A phenylalanine on one strand of bacterial pyrimidine/purine nucleoside phosphorylase, the target in this study, marked a largely nonpolar pocket. A nanobody was modelled with its CDR3 loop reaching into that pocket. All structures and binding outcomes described here came from computation, not from measurement.

Target sequence: MSQFDNVSVVKKANLYFDGKCVSHTVTFADGTRKTLGVIFPAALTFNTGAPEIMEINAGVCRVRLAGSDEWKTYGAGQQFDVPGNSSFDIEVTETLDYVCHFG

Starting nanobody: QVQLQESGGGLVQAGGSLRLSCKASGIILRYNNTTWYRQAPGKERELVALISSTGRTRTVDSVKGRFTISRDNVQNTVYLEMNNLKPEDTAVYYCNAKIAPSGLEYWGQGTQVTVSS

The predicted pose of the binder on its target:
């Protein structure tokens, strides 16, 4: 079972889309941050500011990056990259458990 | 680049009205919560109003009934309509957007609102 060691966790949750997406921010000793979160079944669109890697721990979704017609399916053990200053559509069919790496 | 630009601040007499605008570029405000904060001199920055991605709104008790937050999805702009302004509403007003899944926050530079008695 993978884990992050020796991190600070921001106690107040991040709530998005009226609670369809929830996360906590973790801060590492070197000052980098990541979010650990869940997305409940829904069809949503996310903005990106910085480039992101979405690491999927559990659940099922399909993702369409901005500017593409192609949907790709992801589940546990998979990840996808999103460019910064962009967006992606996601359709979650089984609650998604993720780590968002960004920067 | 993500940018939030506030406008519409100024000097107004007590009882008057202002409408603040927060225009975004680089993100689409409909996909996140957008929040107005304010900070008076010597005070902590405080939340004033929030509009969610689905259009649900919340305002703090001190401004309830006087301030209304709204969003124009075509213009990618969030507004704060401020009515019946009081001297205690004097502050710099900031627009904030927090995006998922990264949790990155973006702030505007602020717009000054000064309410004279």
């Amino acid at each position: 079972m993978s884990q992050f060691d020796n991190v600070s966790v921001v106690k107040k949750a991040n709530l998005y889309f009226d609670g369809k997406c929830v996360s906590h921010t973790v801060t590492f000793a070197d000052g980098t941050r990541k979010t650990l979160g869940v997305i409940f079944p829904a069809a949503l669109t996310f903005n990106t500011g910085a480039p992101e890697i979405m690491e999927i721990n559990a659940g099922v979704c399909r993702v369409r990056l901005a500017g593409s017609d192609e949907w790709k399916t992801y589940g546990a053990g998979q990840q996808f990259d999103v460019p910064g200053n962009s967006s992606f559509d996601i359709e979650v069919t089984e609650t998604l458990d993720y780590v968002c790496h960004f920067g | 680049q993500v940018q939030l630009q506030e406008s519409g601040g100024g000097l107004v007499q007590a009882g008057g009205s202002l409408r603040l605008s927060c225009k975004a570029s680089g993100i689409i405000l409909r996909y996140n919560n957008t929040t107005w904060y304010r900070q008076a001199p010597g005070k902590e920055r405080e939340l004033v109003a929030l509009i969610s991605s689905t259009g649900r709104t919340r305002t703090v008790d001190s401004v309830k009934g006087r301030f209304t937050i709204s969003r124009d999805n075509v213009q990618n702009t969030v507004y704060l309509e401020m009515n019946n302004l009081k001297p205690e509403d004097t502050a710099v007003y900031y627009c904030n957007a927090k995006i998922a899944p990264s949790g990155l926050e973006y702030w505007g530079q602020g717009t000054q609102v000064t309410v004279s008695s």

The phenylalanine, F46, shared the pocket with target E52, M54, F88, Y98 and C100. Outside it, the binder's CDR1 lay against target N47, and CDR2 met target F17 and D18. Numbering is sequential along each chain and follows no antibody scheme. Every change was made in the binder, and each mutant was compared with the parent sequence, the best design up to that point.

## Mutant 1: L104→Y

L104 in CDR3 rested against target G49, A50 and F102. Changing it to tyrosine greatly reduced predicted binding. The new ring only grazed target R33 and F102, which suggested that it was too large to settle where leucine had lain.

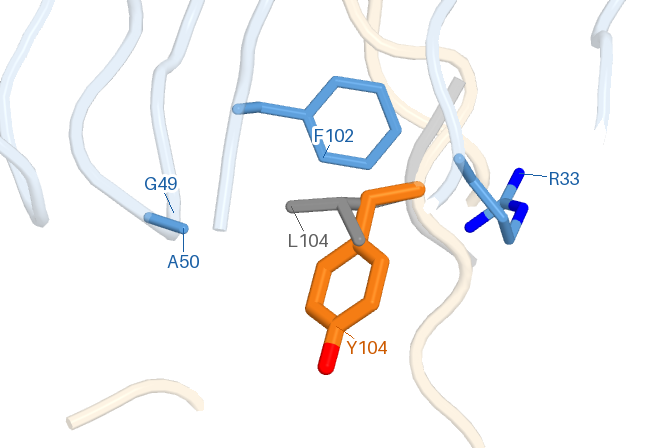
L104→Y, with the old side chain in gray, the new one in orange, and target R33, G49, A50 and F102 in blue. Only one of the repeated predictions is pictured each time, with dashes for its possible hydrogen bonds; the discussion ignores those that don't recur across predictions.

## Mutant 2: P101→V

Valine replaced P101, the CDR3 residue that filled the F46 pocket and hydrogen-bonded through its backbone to target T35. Predicted binding was sharply reduced. The mutant could not be placed reliably on the target, so the cause remained uncertain, although proline's ring may have set the shape of the loop.

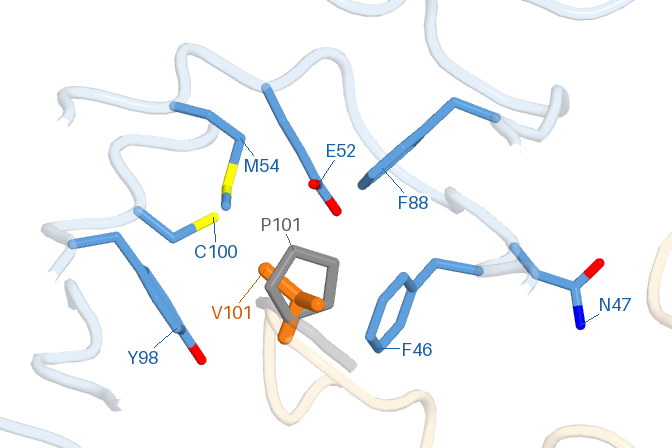
P101→V among target F46, E52, M54, F88, Y98 and C100.

## Mutant 3: G103→S

G103 in CDR3 only brushed target Y16 and T35. With serine there, predicted binding was essentially unchanged, and the parent sequence kept glycine. Serine hydrogen-bonded to target N14 and Y16, while binder I99 gained a backbone hydrogen bond to Y16 and binder T54 met target F17. The new bonds may only have repaid the cost of taking polar groups out of water.

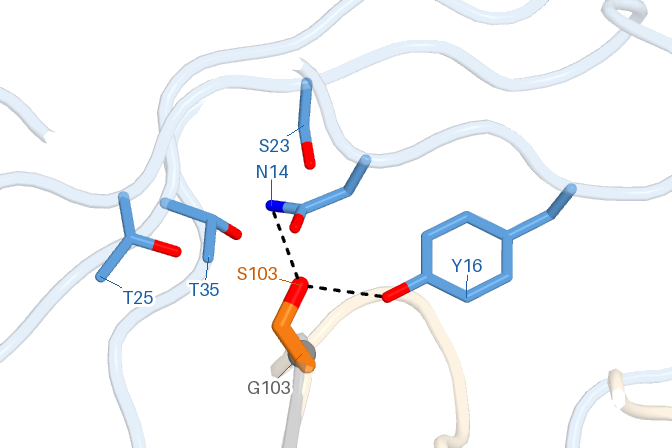
G103→S near target N14, Y16 and T35.

## Mutant 4: A100→P

A100 in CDR3, lying against target Y16 and F46, became proline. Predicted binding improved, and the change entered the parent sequence. Proline touched the same aromatic residues, so the gain probably came from a stiffer loop or a closer fit against their rings.

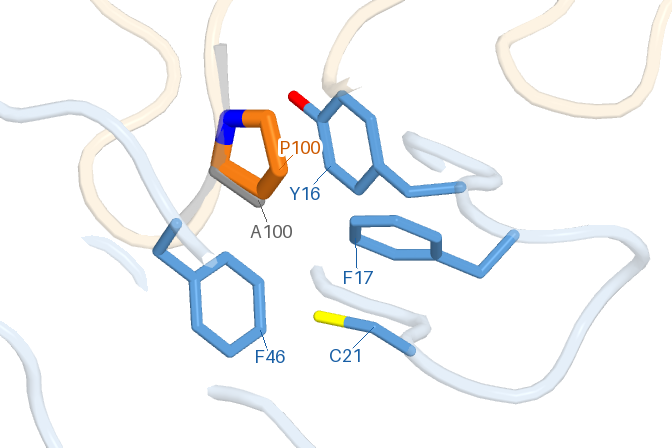
A100→P beside target Y16, F17, C21 and F46.

## Mutant 5: S102→T

The binder's S102 lay against the target's F102. Threonine at this CDR3 position left predicted binding much reduced. No dependable model of the complex emerged; perhaps the extra methyl group crowded the loop at the pocket's edge.

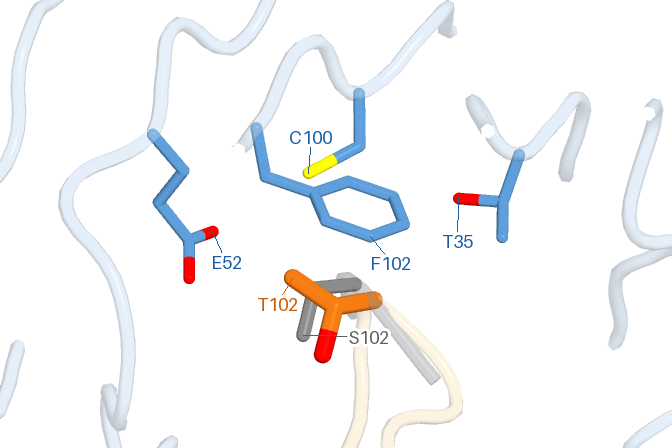
S102→T with target T35, E52, C100 and F102.

## Mutant 6: Y106→L

Y106, at the end of CDR3, made only glancing contact with target G49 and A50. Its change to leucine greatly reduced predicted binding. Leucine found no lasting partner, binder P101 lost target C100, binder L104 shifted from target A50 to G49, and binder V2 met target N85. The tyrosine may therefore have been bracing the loop.

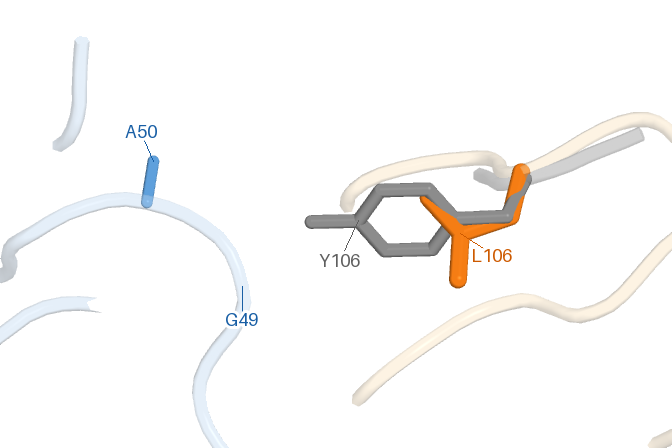
Y106→L near target G49 and A50.

## Mutant 7: I28→Q

Glutamine replaced I28 in CDR1, whose backbone hydrogen-bonded to target N47. The result was improved predicted binding, and Q28 was carried forward. The backbone bond persisted, and the contacts did not explain the gain. A polar side chain may simply have suited the surrounding water better.

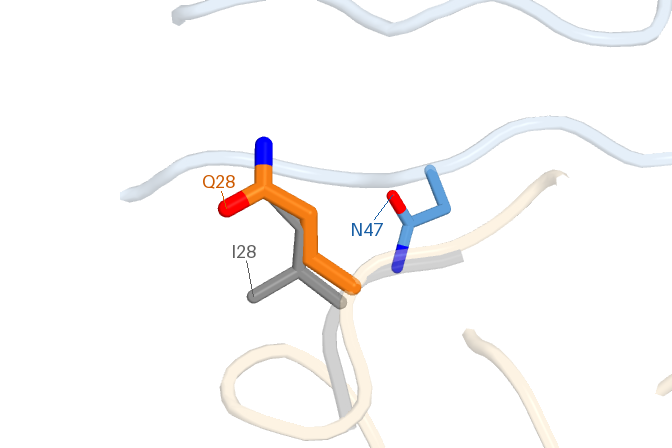
I28→Q beside target N47.

## Mutant 8: G103→R

G103, now in faint contact with target Y16 alone, became arginine. Predicted binding was severely reduced, and the complex could not be modelled with confidence. Since serine had been tolerated at this CDR3 position, arginine's bulk or charge was a likelier cause than the loss of glycine's flexibility.

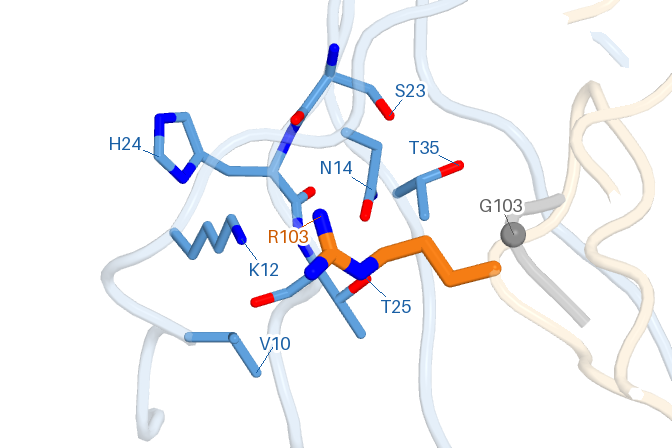
G103→R laid onto the parent's pose, near target K12, N14, S23, T25 and T35.

## Mutant 9: I27→T and T54→G

I27 in CDR1 leaned on target N47, while T54 in CDR2 touched target F17 and D18 and hydrogen-bonded to the latter. Together, the changes to threonine and glycine improved predicted binding, and both joined the parent sequence.

T27 now hydrogen-bonded to target N47, whereas G54 kept little contact. Binder N32 regained a hydrogen bond to N47, binder Y31 met target F17, and binder N33 met target Y16, although binder I99 left target T48. A hydroxyl suits an asparagine's amide, and glycine may have let the loops settle, but neither change was tested alone.

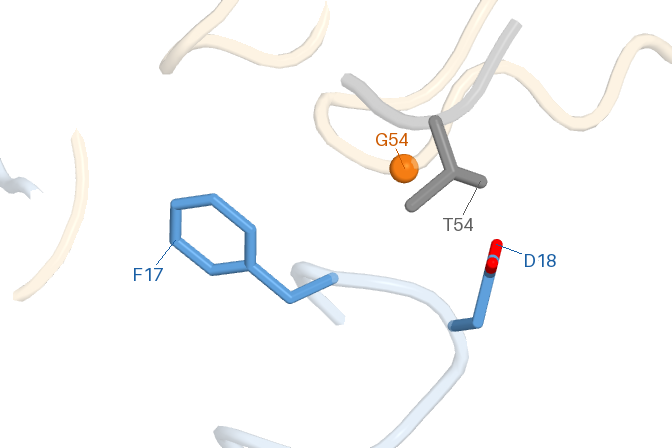
T54→G beside target F17 and D18.

## Mutant 10: P101→I

Isoleucine took the place of P101, which still occupied the F46 pocket and bonded to target T35. A large reduction in predicted binding followed. As with valine, no trustworthy bound arrangement was found, suggesting that nonpolar character could not substitute for proline's shape.

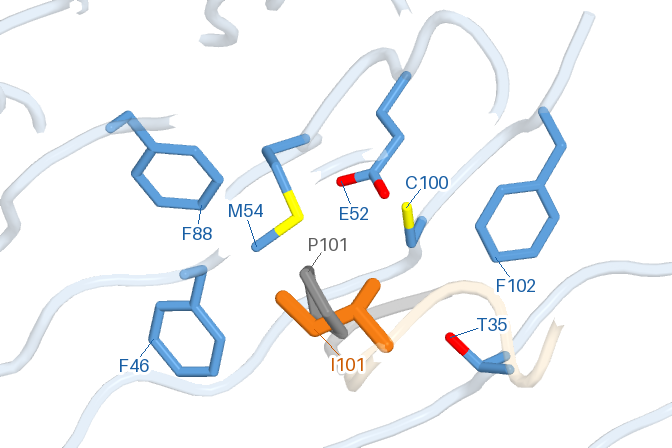
P101→I among target T35, F46, M54, F88 and C100.

## Mutant 11: Y31→L and P100→T

Y31 in CDR1 spanned target F17, T45 and N47, and P100 in CDR3 sat against target Y16 and F46. With leucine and threonine in their places, predicted binding was greatly reduced. L31 kept the same partners, but T100 lost F46, and binder I99 returned to target T48. Poorer packing at position 100 was a plausible cause, though either change could have contributed.

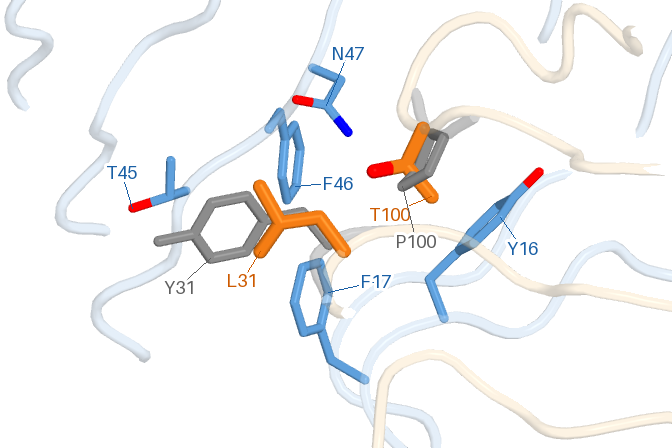
Y31→L and P100→T with target Y16, F17, T45, F46 and N47.

## Mutant 12: Q28→I and P100→S

Q28, bonded through its backbone to target N47, reverted to isoleucine, while P100, against target Y16 and F46, became serine. The pair sharply reduced predicted binding.

I28 touched N47 without the hydrogen bond, and S100 kept both aromatic neighbours. Binder Y31 lost target N47 and binder N33 lost target Y16, while binder I99 gained target T48. Removing two previously favorable residues may have loosened both CDR1 and CDR3.

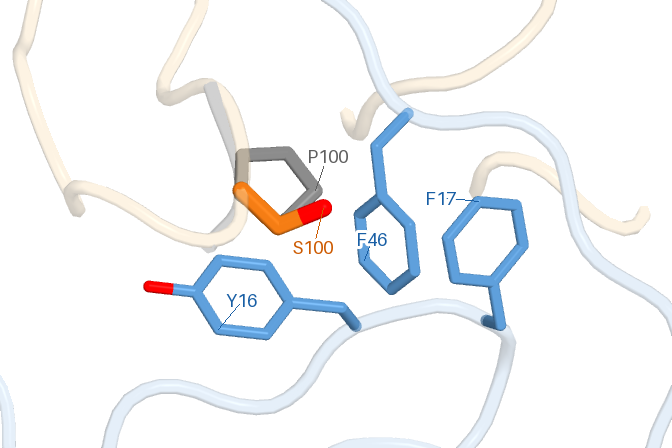
P100→S beside target Y16, F17 and F46.

## Mutant 13: P101→S

P101, surrounded by target F46, M54, F88 and the rest of the pocket, was changed to serine. Predicted binding was much reduced, and the binder's placement became uncertain. A small polar residue would be expected to underfill this pocket and leave the loop more flexible.

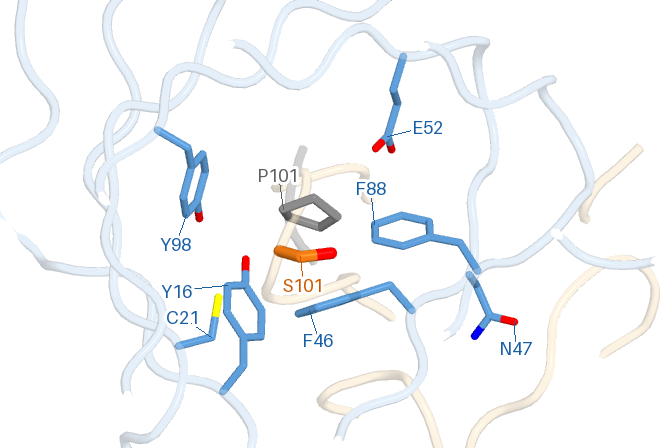
P101→S laid onto the parent's pose, near target Y16, F46, E52, F88 and Y98.

## Mutant 14: P101→L

Leucine was substituted for the same proline, with its pocket contacts and its bond to target T35. Predicted binding was reduced, though less than with valine, isoleucine or serine. Leucine kept the backbone bond and every pocket partner except target E52, while binder R56 lost its salt bridge to target D18. Being nonpolar and unbranched at the β-carbon, leucine probably fitted better than those replacements, yet lacked proline's rigidity.

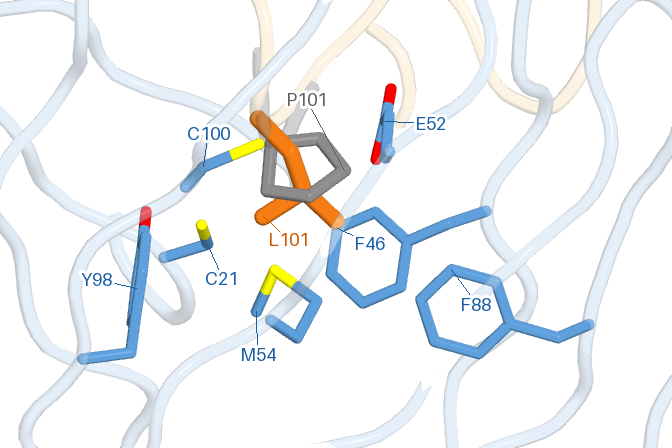
P101→L among target F46, E52, M54, F88, Y98 and C100.

## Mutant 15: N33→D and P100→S

N33 in CDR1 hydrogen-bonded to the backbone of target L15 and touched target Y16; P100 lay against target Y16 and F46. Changing them to aspartate and serine greatly reduced predicted binding. D33 retained only a trace of contact with L15, whereas S100 kept its partners and binder I99 gained target T48. The lost bond and a looser CDR3 could each have mattered.

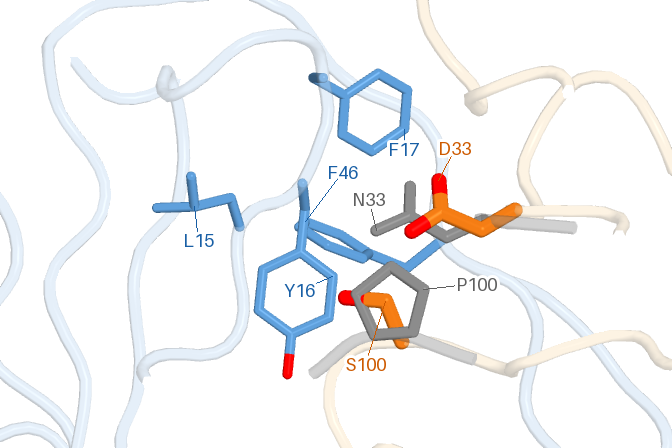
N33→D and P100→S with target L15, Y16, F17 and F46.

## Mutant 16: L104→K

Lysine replaced L104, which covered target A50 and F102. This change severely reduced predicted binding and yielded no reliable complex. Taken with the tyrosine mutant, it suggested that this patch preferred a nonpolar side chain of moderate size.

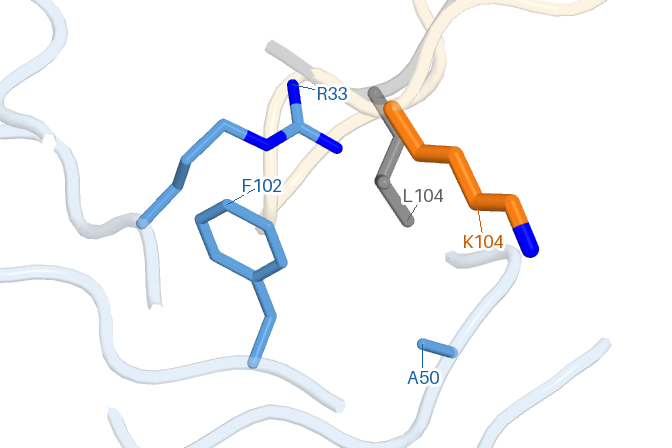
L104→K laid onto the parent's pose, beside target R33, A50 and F102.

## Mutant 17: N33→D

N33, the partner of target L15 and Y16, was changed to aspartate on its own. Predicted binding was reduced. D33 stayed against Y16 but lost the hydrogen bond to L15, and binder R56 lost its packing against target D18.

Unlike asparagine, a charged aspartate cannot donate a hydrogen bond to a backbone carbonyl, which probably explained the loss. The steeper fall in mutant 15 implied that P100→S had carried a cost of its own.

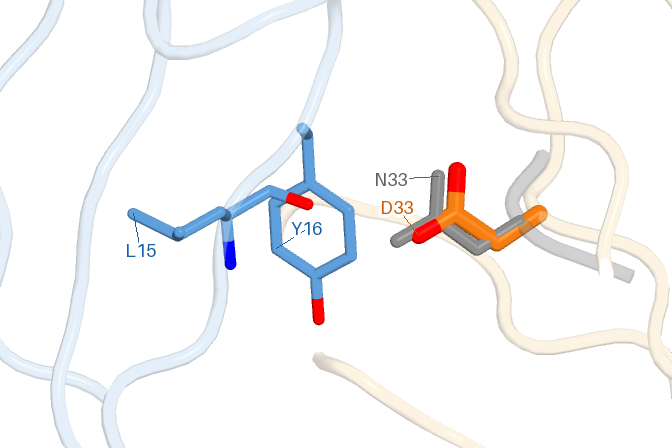
N33→D beside target L15 and Y16.

## Mutant 18: Y31→I

Y31, lying across target F17, T45 and N47, became isoleucine. Predicted binding was strongly reduced. I31 kept only F17, adding a hydrogen bond between their backbones, and binder S102 gained a backbone bond to target T35 and contact with target E52. Binder T27, Q28 and N32, however, all lost their hydrogen bonds to target N47. Isoleucine appeared to displace CDR1 from that residue.

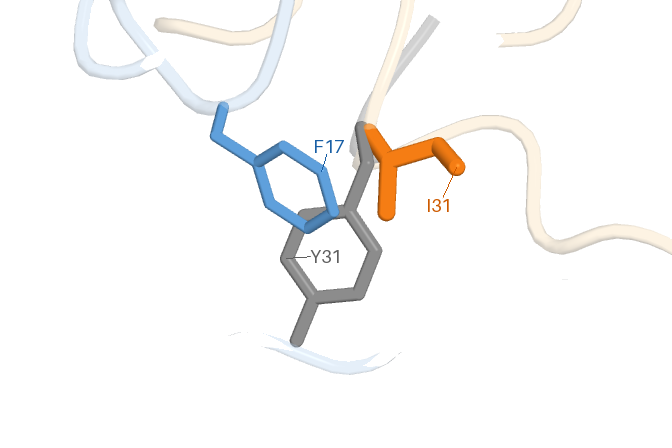
Y31→I beside target F17, with the parent binder laid onto the mutant's pose.

## Mutant 19: N33→Y

Tyrosine replaced N33, which bonded to the backbone of target L15 and rested on target Y16. The reduction in predicted binding was large. Y33 still touched Y16 but, like aspartate, lost the bond to L15. The position seemed to need a short hydrogen-bond donor.

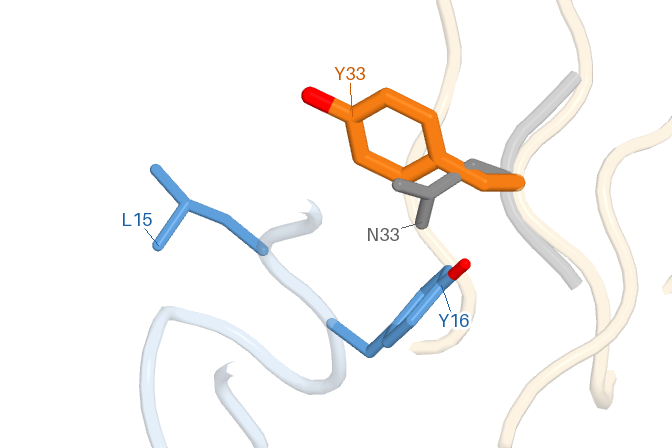
N33→Y beside target L15 and Y16.

## The resulting design

Mutant 9 was the best design overall. It carried I27→T, I28→Q, T54→G and A100→P, and its predicted binding was greatly improved over the start, with a confidently modelled interface.

Final nanobody: QVQLQESGGGLVQAGGSLRLSCKASGTQLRYNNTTWYRQAPGKERELVALISSGGRTRTVDSVKGRFTISRDNVQNTVYLEMNNLKPEDTAVYYCNAKIPPSGLEYWGQGTQVTVSS

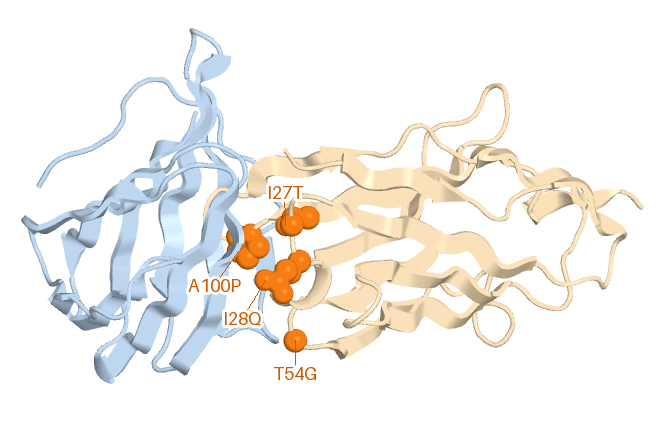
The final complex, with the target in pale blue, the binder in pale orange, and side chains that differ from the start as orange spheres.

## What the predictions favored

In CDR3, the predictions favored adjacent prolines: P100 against target Y16 and F46, and P101 in the pocket with its backbone bonded to target T35. They also favored serine at binder position 102, glycine or serine at 103, leucine at 104 against target A50 and F102, and tyrosine at 106, despite its slight contact.

In CDR1, they favored hydrogen bonds from T27, N32 and the backbone of Q28 to target N47, with the ring of Y31 alongside and the amide of N33 bonded to the backbone of target L15. In CDR2, S52, S53 and R56 held target F17 and D18 but were never varied, and G54 was assessed only together with T27.

The changes to avoid, by these predictions, were replacing either proline, adding a branch at binder position 102, placing large or positively charged side chains at 103 or 104, trading the tyrosines at 31 and 106 for aliphatic residues, and giving up the short hydrogen-bond donor at 33.